Fitting a minibinder to a hydrogenase subunit D domain

The binder covers a mostly helical surface, where exposed hydrophobic side chains lie between acidic residues and a loop near the C-terminus. This surface belongs to a bacterial F420-non-reducing hydrogenase iron-sulfur subunit D domain-containing protein.

Target sequence: MNSWHRKRPILAFFCNWAPYRCYLELGQSGMVLPYSICPIKVMCAGRLDTAIVLSAFEKGAEGVVIIGCKEKECRYGPGPGQAKKISETIRGLMHILGLEPERFSMVAFSYNEKNRLFKEMKSFAKTLSKLGKSPFALD

Starting 75-residue binder: MSLKELLAHADDPEAFIEFMQEALEEFIRSGGYDSPKVLDKYRAYEEEAKKRGLDEQVRIVRIVIRMIERERRRQ

The predicted pose of the binder on its target:
Amino acid sequence: MNSWHRKRPILAFFCNWAPYRCYLELGQSGMVLPYSICPIKVMCAGRLDTAIVLSAFEKGAEGVVIIGCKEKECRYGPGPGQAKKISETIRGLMHILGLEPERFSMVAFSYNEKNRLFKEMKSFAKTLSKLGKSPFALD
Amino acid sequence: MSLKELLAHADDPEAFIEFMQEALEEFIRSGGYDSPKVLDKYRAYEEEAKKRGLDEQVRIVRIVIRMIERERRRQ
């Protein structure tokens, strides 16, 4: 019934294009992301529902990262700045809720950046480990 | 910002955030005694947003209300 299987996951939303390609290339190269990272493919980061991201924190996610395409490479991309506006809304609501700003990240990747993806995902997981349990973690 | 002013800018995410933050700042200024007042403001917004068909804002404010209520019970 409940589908939340990982304890305190880090949700990583990958844009379908360059970011998801980078993610697949990590697997092909045998580069293993931290176990807590739960990858989720979306068609475009700019179309992420703000409520979905907040719901992730409500359900106990340790962190959320939106991994978008660089602006010219997004096939279904919104107009310029839409992803930024969504990020600003999410950060404002996190402030209201007392969620540490480090629990949310928004980054952009181009094709052939799997090594950077690996480094940044490890860094994000390390940061969250140092922060400890989310204020909204499920017990 | 008053609820009337917010609803005049209903498609503006900055106005929505400003309203939410102002209510929280009032709560902090009161030393945390007015959490029911903060929730009352968010519930009043939810009711008006429903009437106006602002579905995304309704979904967001409901999640925020639930999260604040859950945090209150834990404390």

Binder helix 2 lies along target residues Thr89 to Ile96, while helix 4 runs from the target's Asp49 past Glu58 to Phe136. All structures and binding outcomes here are computational estimates, and none has been measured. Each mutant is made from and compared with the template, the best binder so far.

1. What does R66L do to helix 4, where Arg66 forms a salt bridge with target Glu58? It is predicted to weaken binding greatly. No reliable pose emerges, probably because leucine cannot pair with the carboxylate.

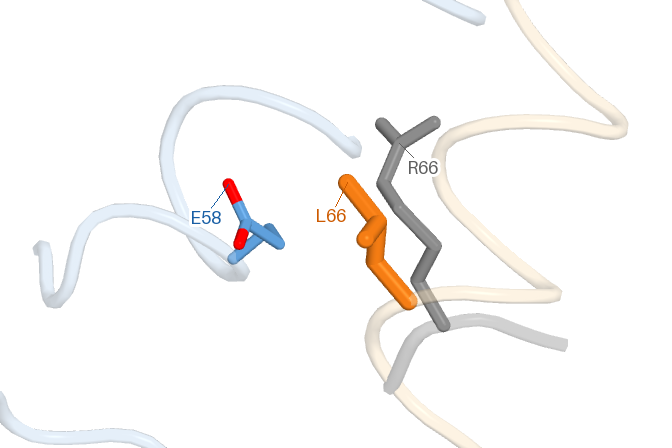
R66L beside target Glu58, with the old side chain gray, the new one orange and the target residue blue. Dashes in these pictures mark polar contacts in a single prediction; some don't hold up in repeat predictions, and the text doesn't count them.

2. How does M67L fare, given that Met67 in helix 4 nestles against target Phe57, Glu58, Leu97 and Phe136? The mutant is inferior by the score. Its placement is uncertain; branched leucine may fit this pocket less well than flexible methionine.

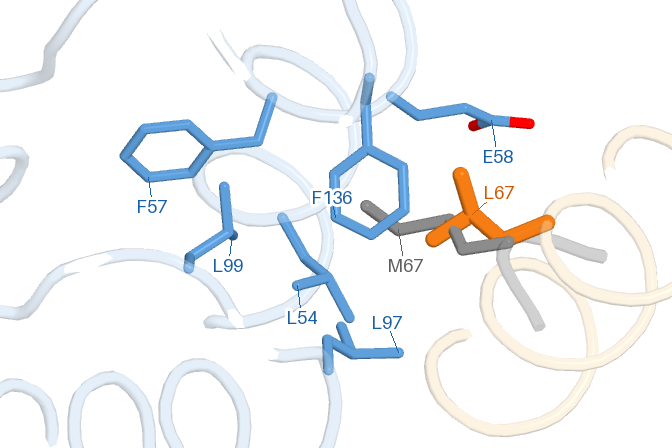
M67L among target Phe57, Glu58, Leu97 and Phe136.

3. What follows from Q21L in helix 2, where Gln21 rests on target Ile96? The substitution is predicted to be deleterious. No dependable pose is available to explain why leucine does poorly beside a hydrophobic neighbor.

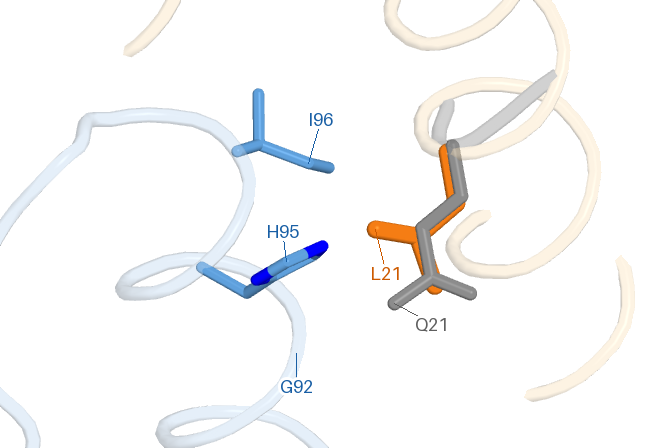
Q21L near target Gly92, His95 and Ile96.

4. What happens with L24F+Y42S+I63Y, where Leu24 contacts target Ile96, Tyr42 grazes it, and Ile63 meets target Ala51, Leu54 and Glu58? Predicted binding weakens sharply, and no convincing complex forms. Aromatic rings might crowd the interface, but no single substitution can be blamed.

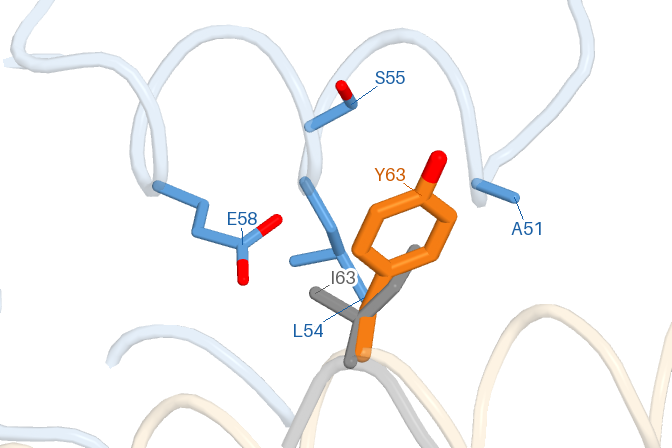
I63Y beside target Ala51, Leu54, Ser55 and Glu58.

5. What is the effect of R70I in helix 4, where Arg70 lies against target Phe136 and hydrogen-bonds to the backbone of Glu58, Phe136 and Ala137? This mutant is far inferior by the score. Its pose is unresolved, plausibly because isoleucine has neither arginine's reach nor its hydrogen-bond donors.

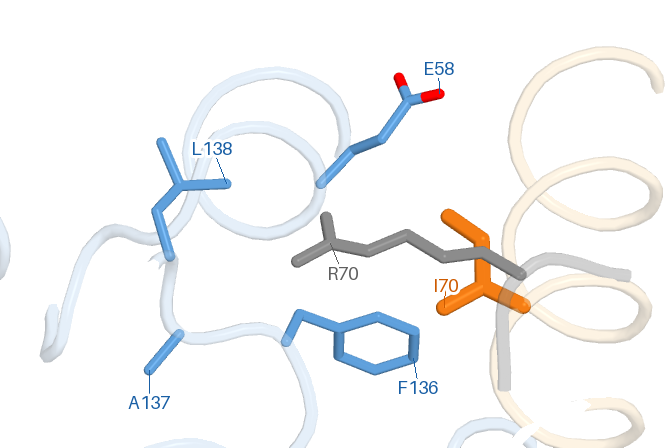
R70I with target Glu58, Phe136, Ala137 and Leu138.

6. How does Y42W perform in helix 3, where Tyr42 only brushes target Ile96? It is predicted to weaken binding. Tryptophan reaches target Leu93 and Ile96, and binder Leu24 and Tyr33 gain contacts, but binder Ile17 leaves target Thr89, Gly92 and Leu93. The larger ring may unseat part of helix 2.

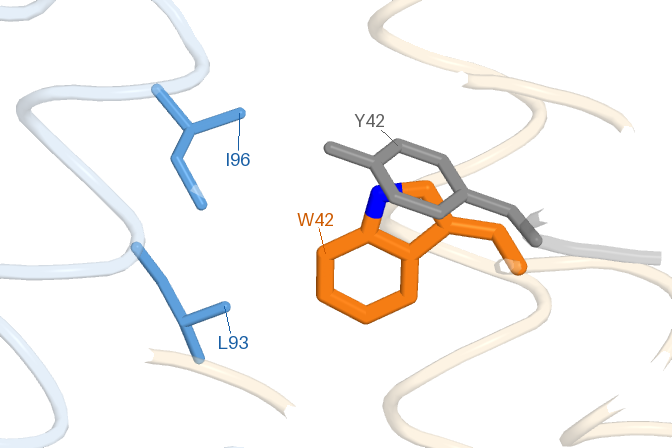
Y42W beside target Leu93 and Ile96.

7. What comes of Q21E+E25Q+E56Q, where Gln21 touches target Ile96, Glu25 has no stable partner, and Glu56 sits near the like-charged target Asp49? The combination is predicted to be neutral. Gln56 skims target Asp49, the other two make no lasting contact, and binder Ile17 loses target Thr89. Reduced repulsion may offset lost packing.

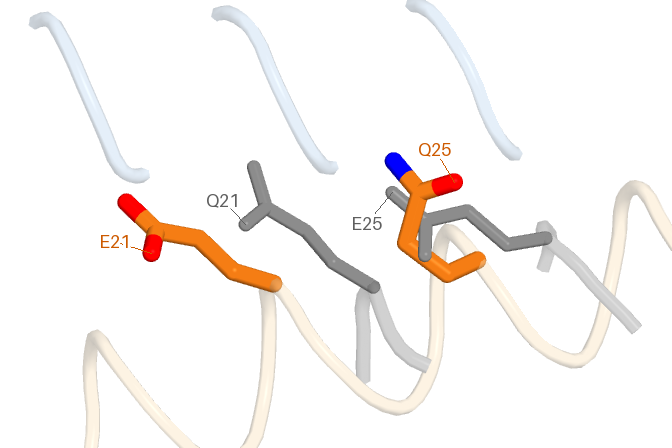
Q21E+E25Q, with the old binder overlaid on the new pose.

8. Does V38L matter, when Val38 in helix 3 has no consistent target contact? It is predicted to strengthen binding, and this mutant becomes the template. Leu38 also stays off the target, but binder Tyr42 now settles against target Ile96, suggesting an indirect effect through the binder's own packing.

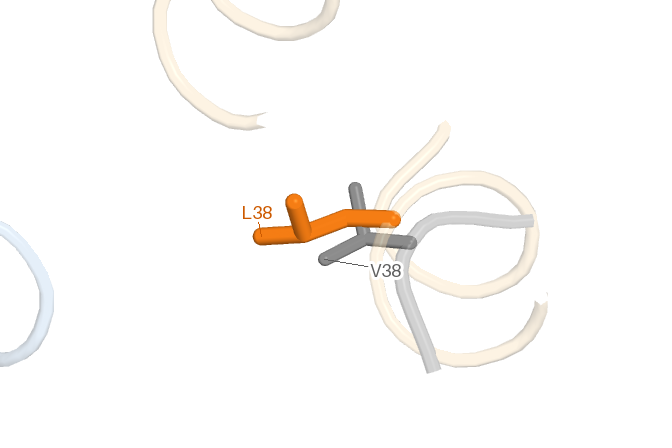
V38L, with no target residue near enough to show.

9. What does E71L change in helix 4, where Glu71 lightly touches target Pro135 and Phe136? The mutant is superior by the score, so Leu71 joins the template. Leucine lies against target Phe136, probably suiting the ring better than a carboxylate does. Binder Arg74 gains a hydrogen bond to the backbone of target Ala137, although binder Tyr42 and Arg70 lose some packing.

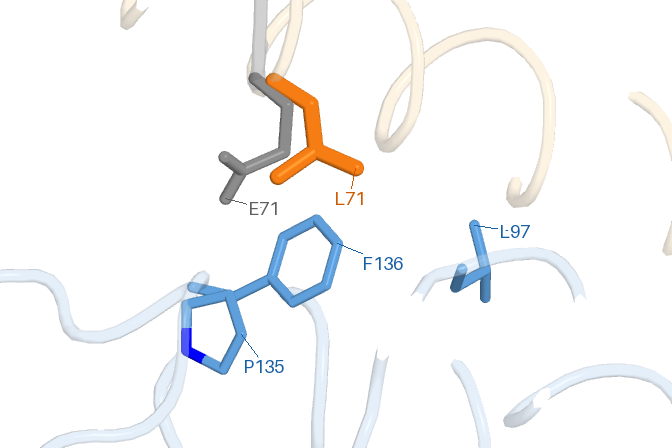
E71L near target Leu97, Pro135 and Phe136.

10. How does E18H turn out, with Glu18 in helix 2 lacking a regular target partner? It is predicted to be deleterious. His18 finds no partner either, and the mixed contact gains and losses elsewhere offer no clear explanation.

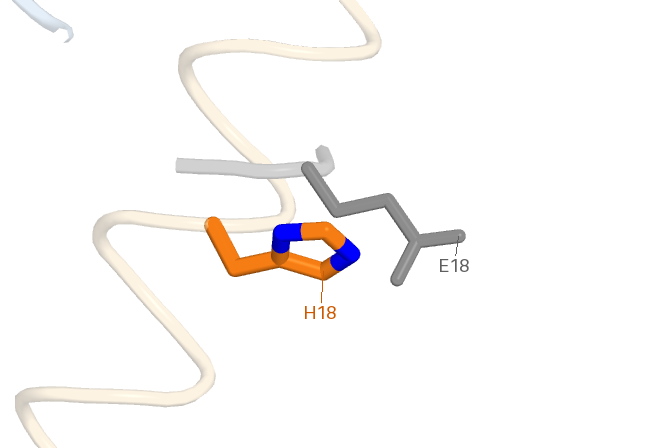
E18H, with no target residue in range.

11. What results from Y42F+R66K+M67K, where Tyr42 grazes target Ile96, Arg66 pairs with target Glu58, and Met67 occupies the pocket beside it? Binding is predicted to weaken severely. The binder has no trustworthy placement; burying lysine's charge at position 67 is a plausible cause, though it is not tested alone.

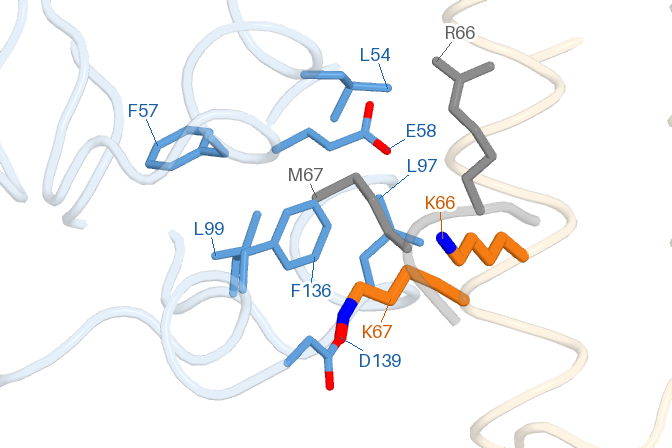
R66K+M67K among target Phe57, Glu58, Leu97 and Phe136.

12. Where does Q21A+E25Q+I60V rank, given that Gln21 meets target Ile96, Glu25 is unengaged, and Ile60 covers target Thr50, Ala51 and Leu93? By the score it is inferior. Ala21 reaches target Leu93 and Gln25 meets target His95 and Ile96, but Val60 loses target Leu93 and binder Met20 leaves target Ile96. Those hydrophobic losses may outweigh the gains.

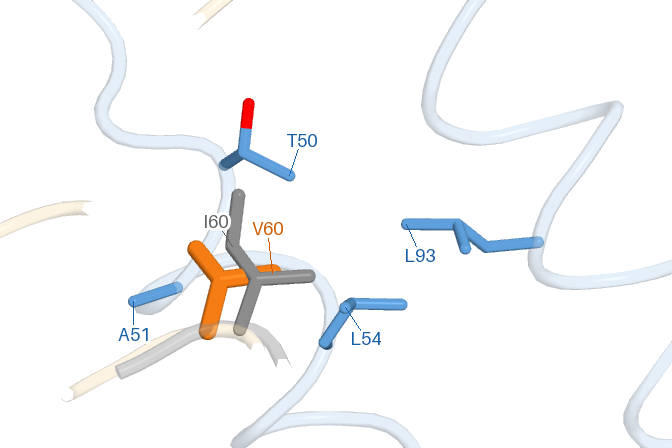
I60V beside target Thr50, Ala51, Leu54 and Leu93.

13. What does Y33R do in a binder loop, where Tyr33 makes no persistent target contact? Predicted binding is essentially unchanged, and the template stays. Arginine hydrogen-bonds to the backbone of target His95 and Ile96 and leans on Ile96 and Leu97. The cost of ordering a flexible side chain may cancel these gains.

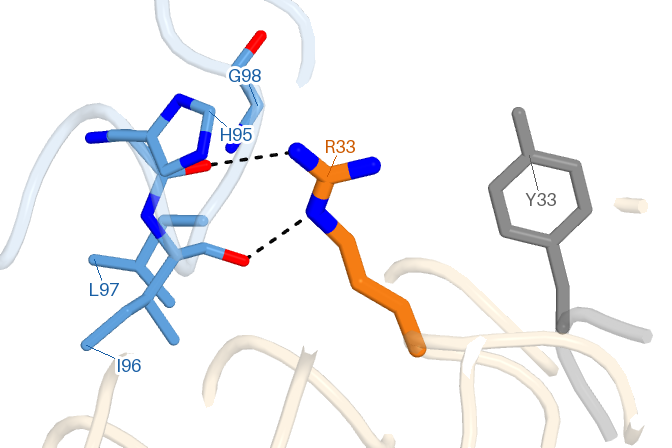
Y33R near target His95, Ile96 and Leu97, with the old binder overlaid on the new pose.

14. How does F16H compare, when Phe16 in helix 2 just reaches target Leu93? It is predicted to be neutral and is not kept. His16 has no stable target contact, and binder Met20 and Ile60 lose some packing, so the contacts do not explain the tie.

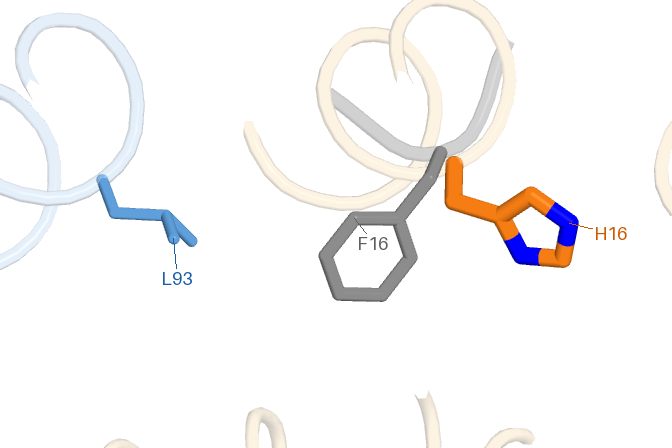
F16H beside target Leu93.

15. What happens when M67E replaces the methionine lodged among target Phe57, Glu58, Leu97 and Phe136? The substitution is predicted to be strongly deleterious. No credible pose results; a carboxylate would probably be costly to bury and be repelled by target Glu58.

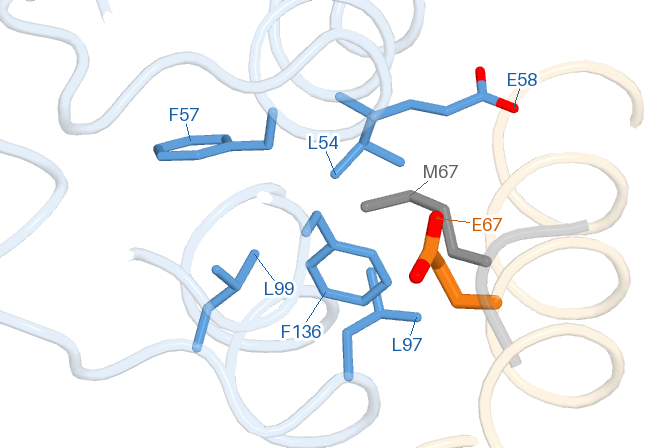
M67E among target Phe57, Glu58, Leu97 and Phe136, with the mutant overlaid on the earlier pose.

16. What does L24G+E25Q+G31N do to helix 2, where Leu24 rests on target Ile96 while Glu25 and Gly31 are unengaged? It is predicted to be beneficial, and all three substitutions enter the template. Gln25 hydrogen-bonds to target His95 and the Gly92 backbone, and joins binder Ile28 against target Ile96. Gly24 hardly meets that residue, Asn31 stays free, and binder Gln21 moves onto target Gly92 and Leu93. Earlier mutants containing E25Q bring no gain, so removing leucine's bulk may let the helix reseat, though the credit belongs to the set.

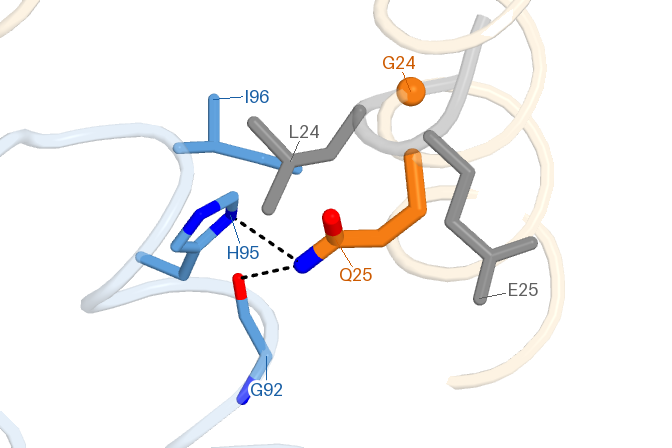
L24G+E25Q near target Gly92, His95 and Ile96, with the old binder overlaid on the new pose.

17. How does E18Q+I60L+L71K fare, where Glu18 skims target Lys85 and Thr89, Ile60 contacts target Ala51, and Leu71 covers target Leu97 and Phe136? The mutant is far inferior by the score. Leu60 touches more of the target, and Lys71 keeps target Phe136 while bonding to the Leu97 backbone. However, binder Gln21 shifts and Gln25 loses its bond to target His95. That disturbance, or charge on a hydrophobic patch, could be responsible.

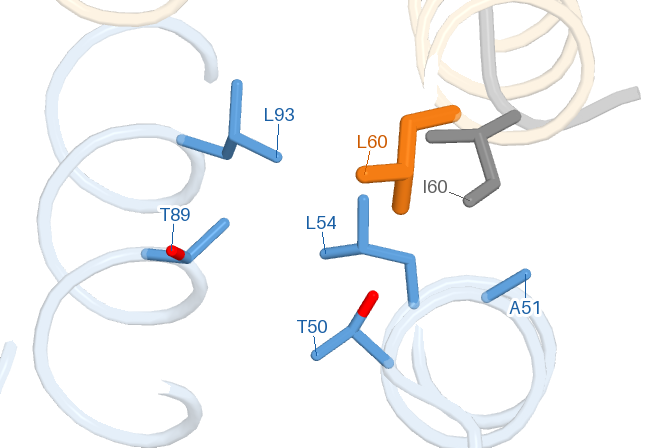
I60L among target Thr50, Ala51, Leu54 and Leu93.

18. What follows from Q25H, when Gln25 bonds to target His95 and the Gly92 backbone and rests on Ile96? Binding is predicted to weaken. Histidine engages only target His95, suggesting that its ring cannot bridge the site as the flexible amide does.

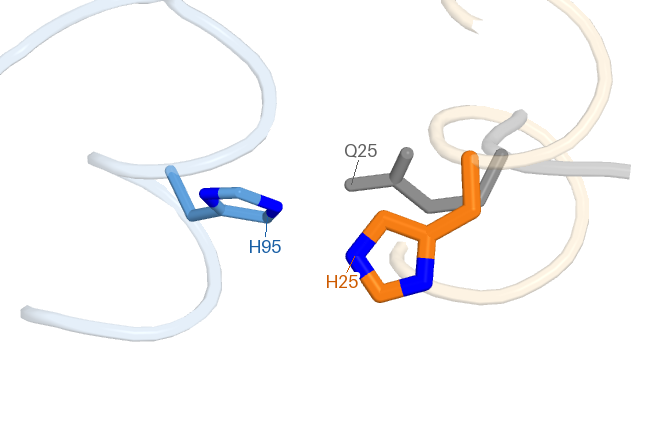
Q25H beside target His95, with the old binder overlaid on the new pose.

The best design is mutant 16, carrying L24G+E25Q+G31N+V38L+E71L. It is far superior to the starting binder by the score, and its interface is predicted with confidence.

Final sequence: MSLKELLAHADDPEAFIEFMQEAGQEFIRSNGYDSPKLLDKYRAYEEEAKKRGLDEQVRIVRIVIRMIERLRRRQ

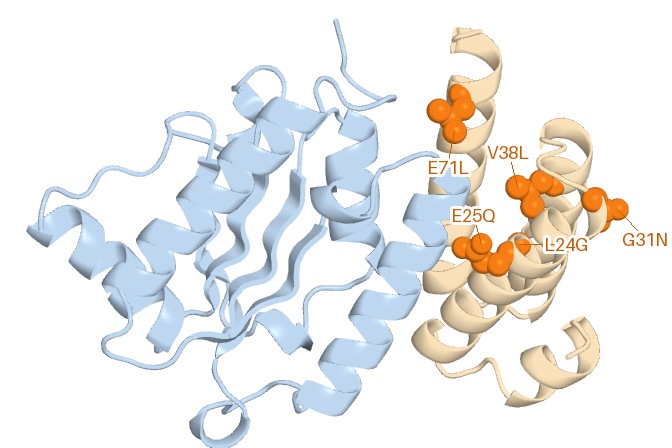
The final complex, with the target pale blue, the binder pale orange and side chains that differ from the start as orange spheres.

For this target, the predictions favor a helix 4 with a hydrophobic face flanked by arginines. Binder Ile60 and Ile63 cover the target's Ala51 and Leu54 patch, while Met67 and Leu71 meet target Leu97 and Phe136. Binder Arg59 and Arg66 pair with target Asp49 and Glu58, and Arg70 and Arg74 bond to the target backbone. Single substitutions give the most direct support for Arg66, Met67, Arg70 and Leu71.

On helix 2, the predictions favor glutamines at 21 and 25, in company with Gly24 and Asn31, to follow the target from Gly92 to Ile96. Leucine is preferred at binder position 38, away from the interface. The predictions argue against leucine or charge at binder position 67, aliphatic replacements at 66 and 70, tryptophan at 42, and histidine at 18 or 25. Extra contacts alone are a poor guide, especially when they displace existing ones.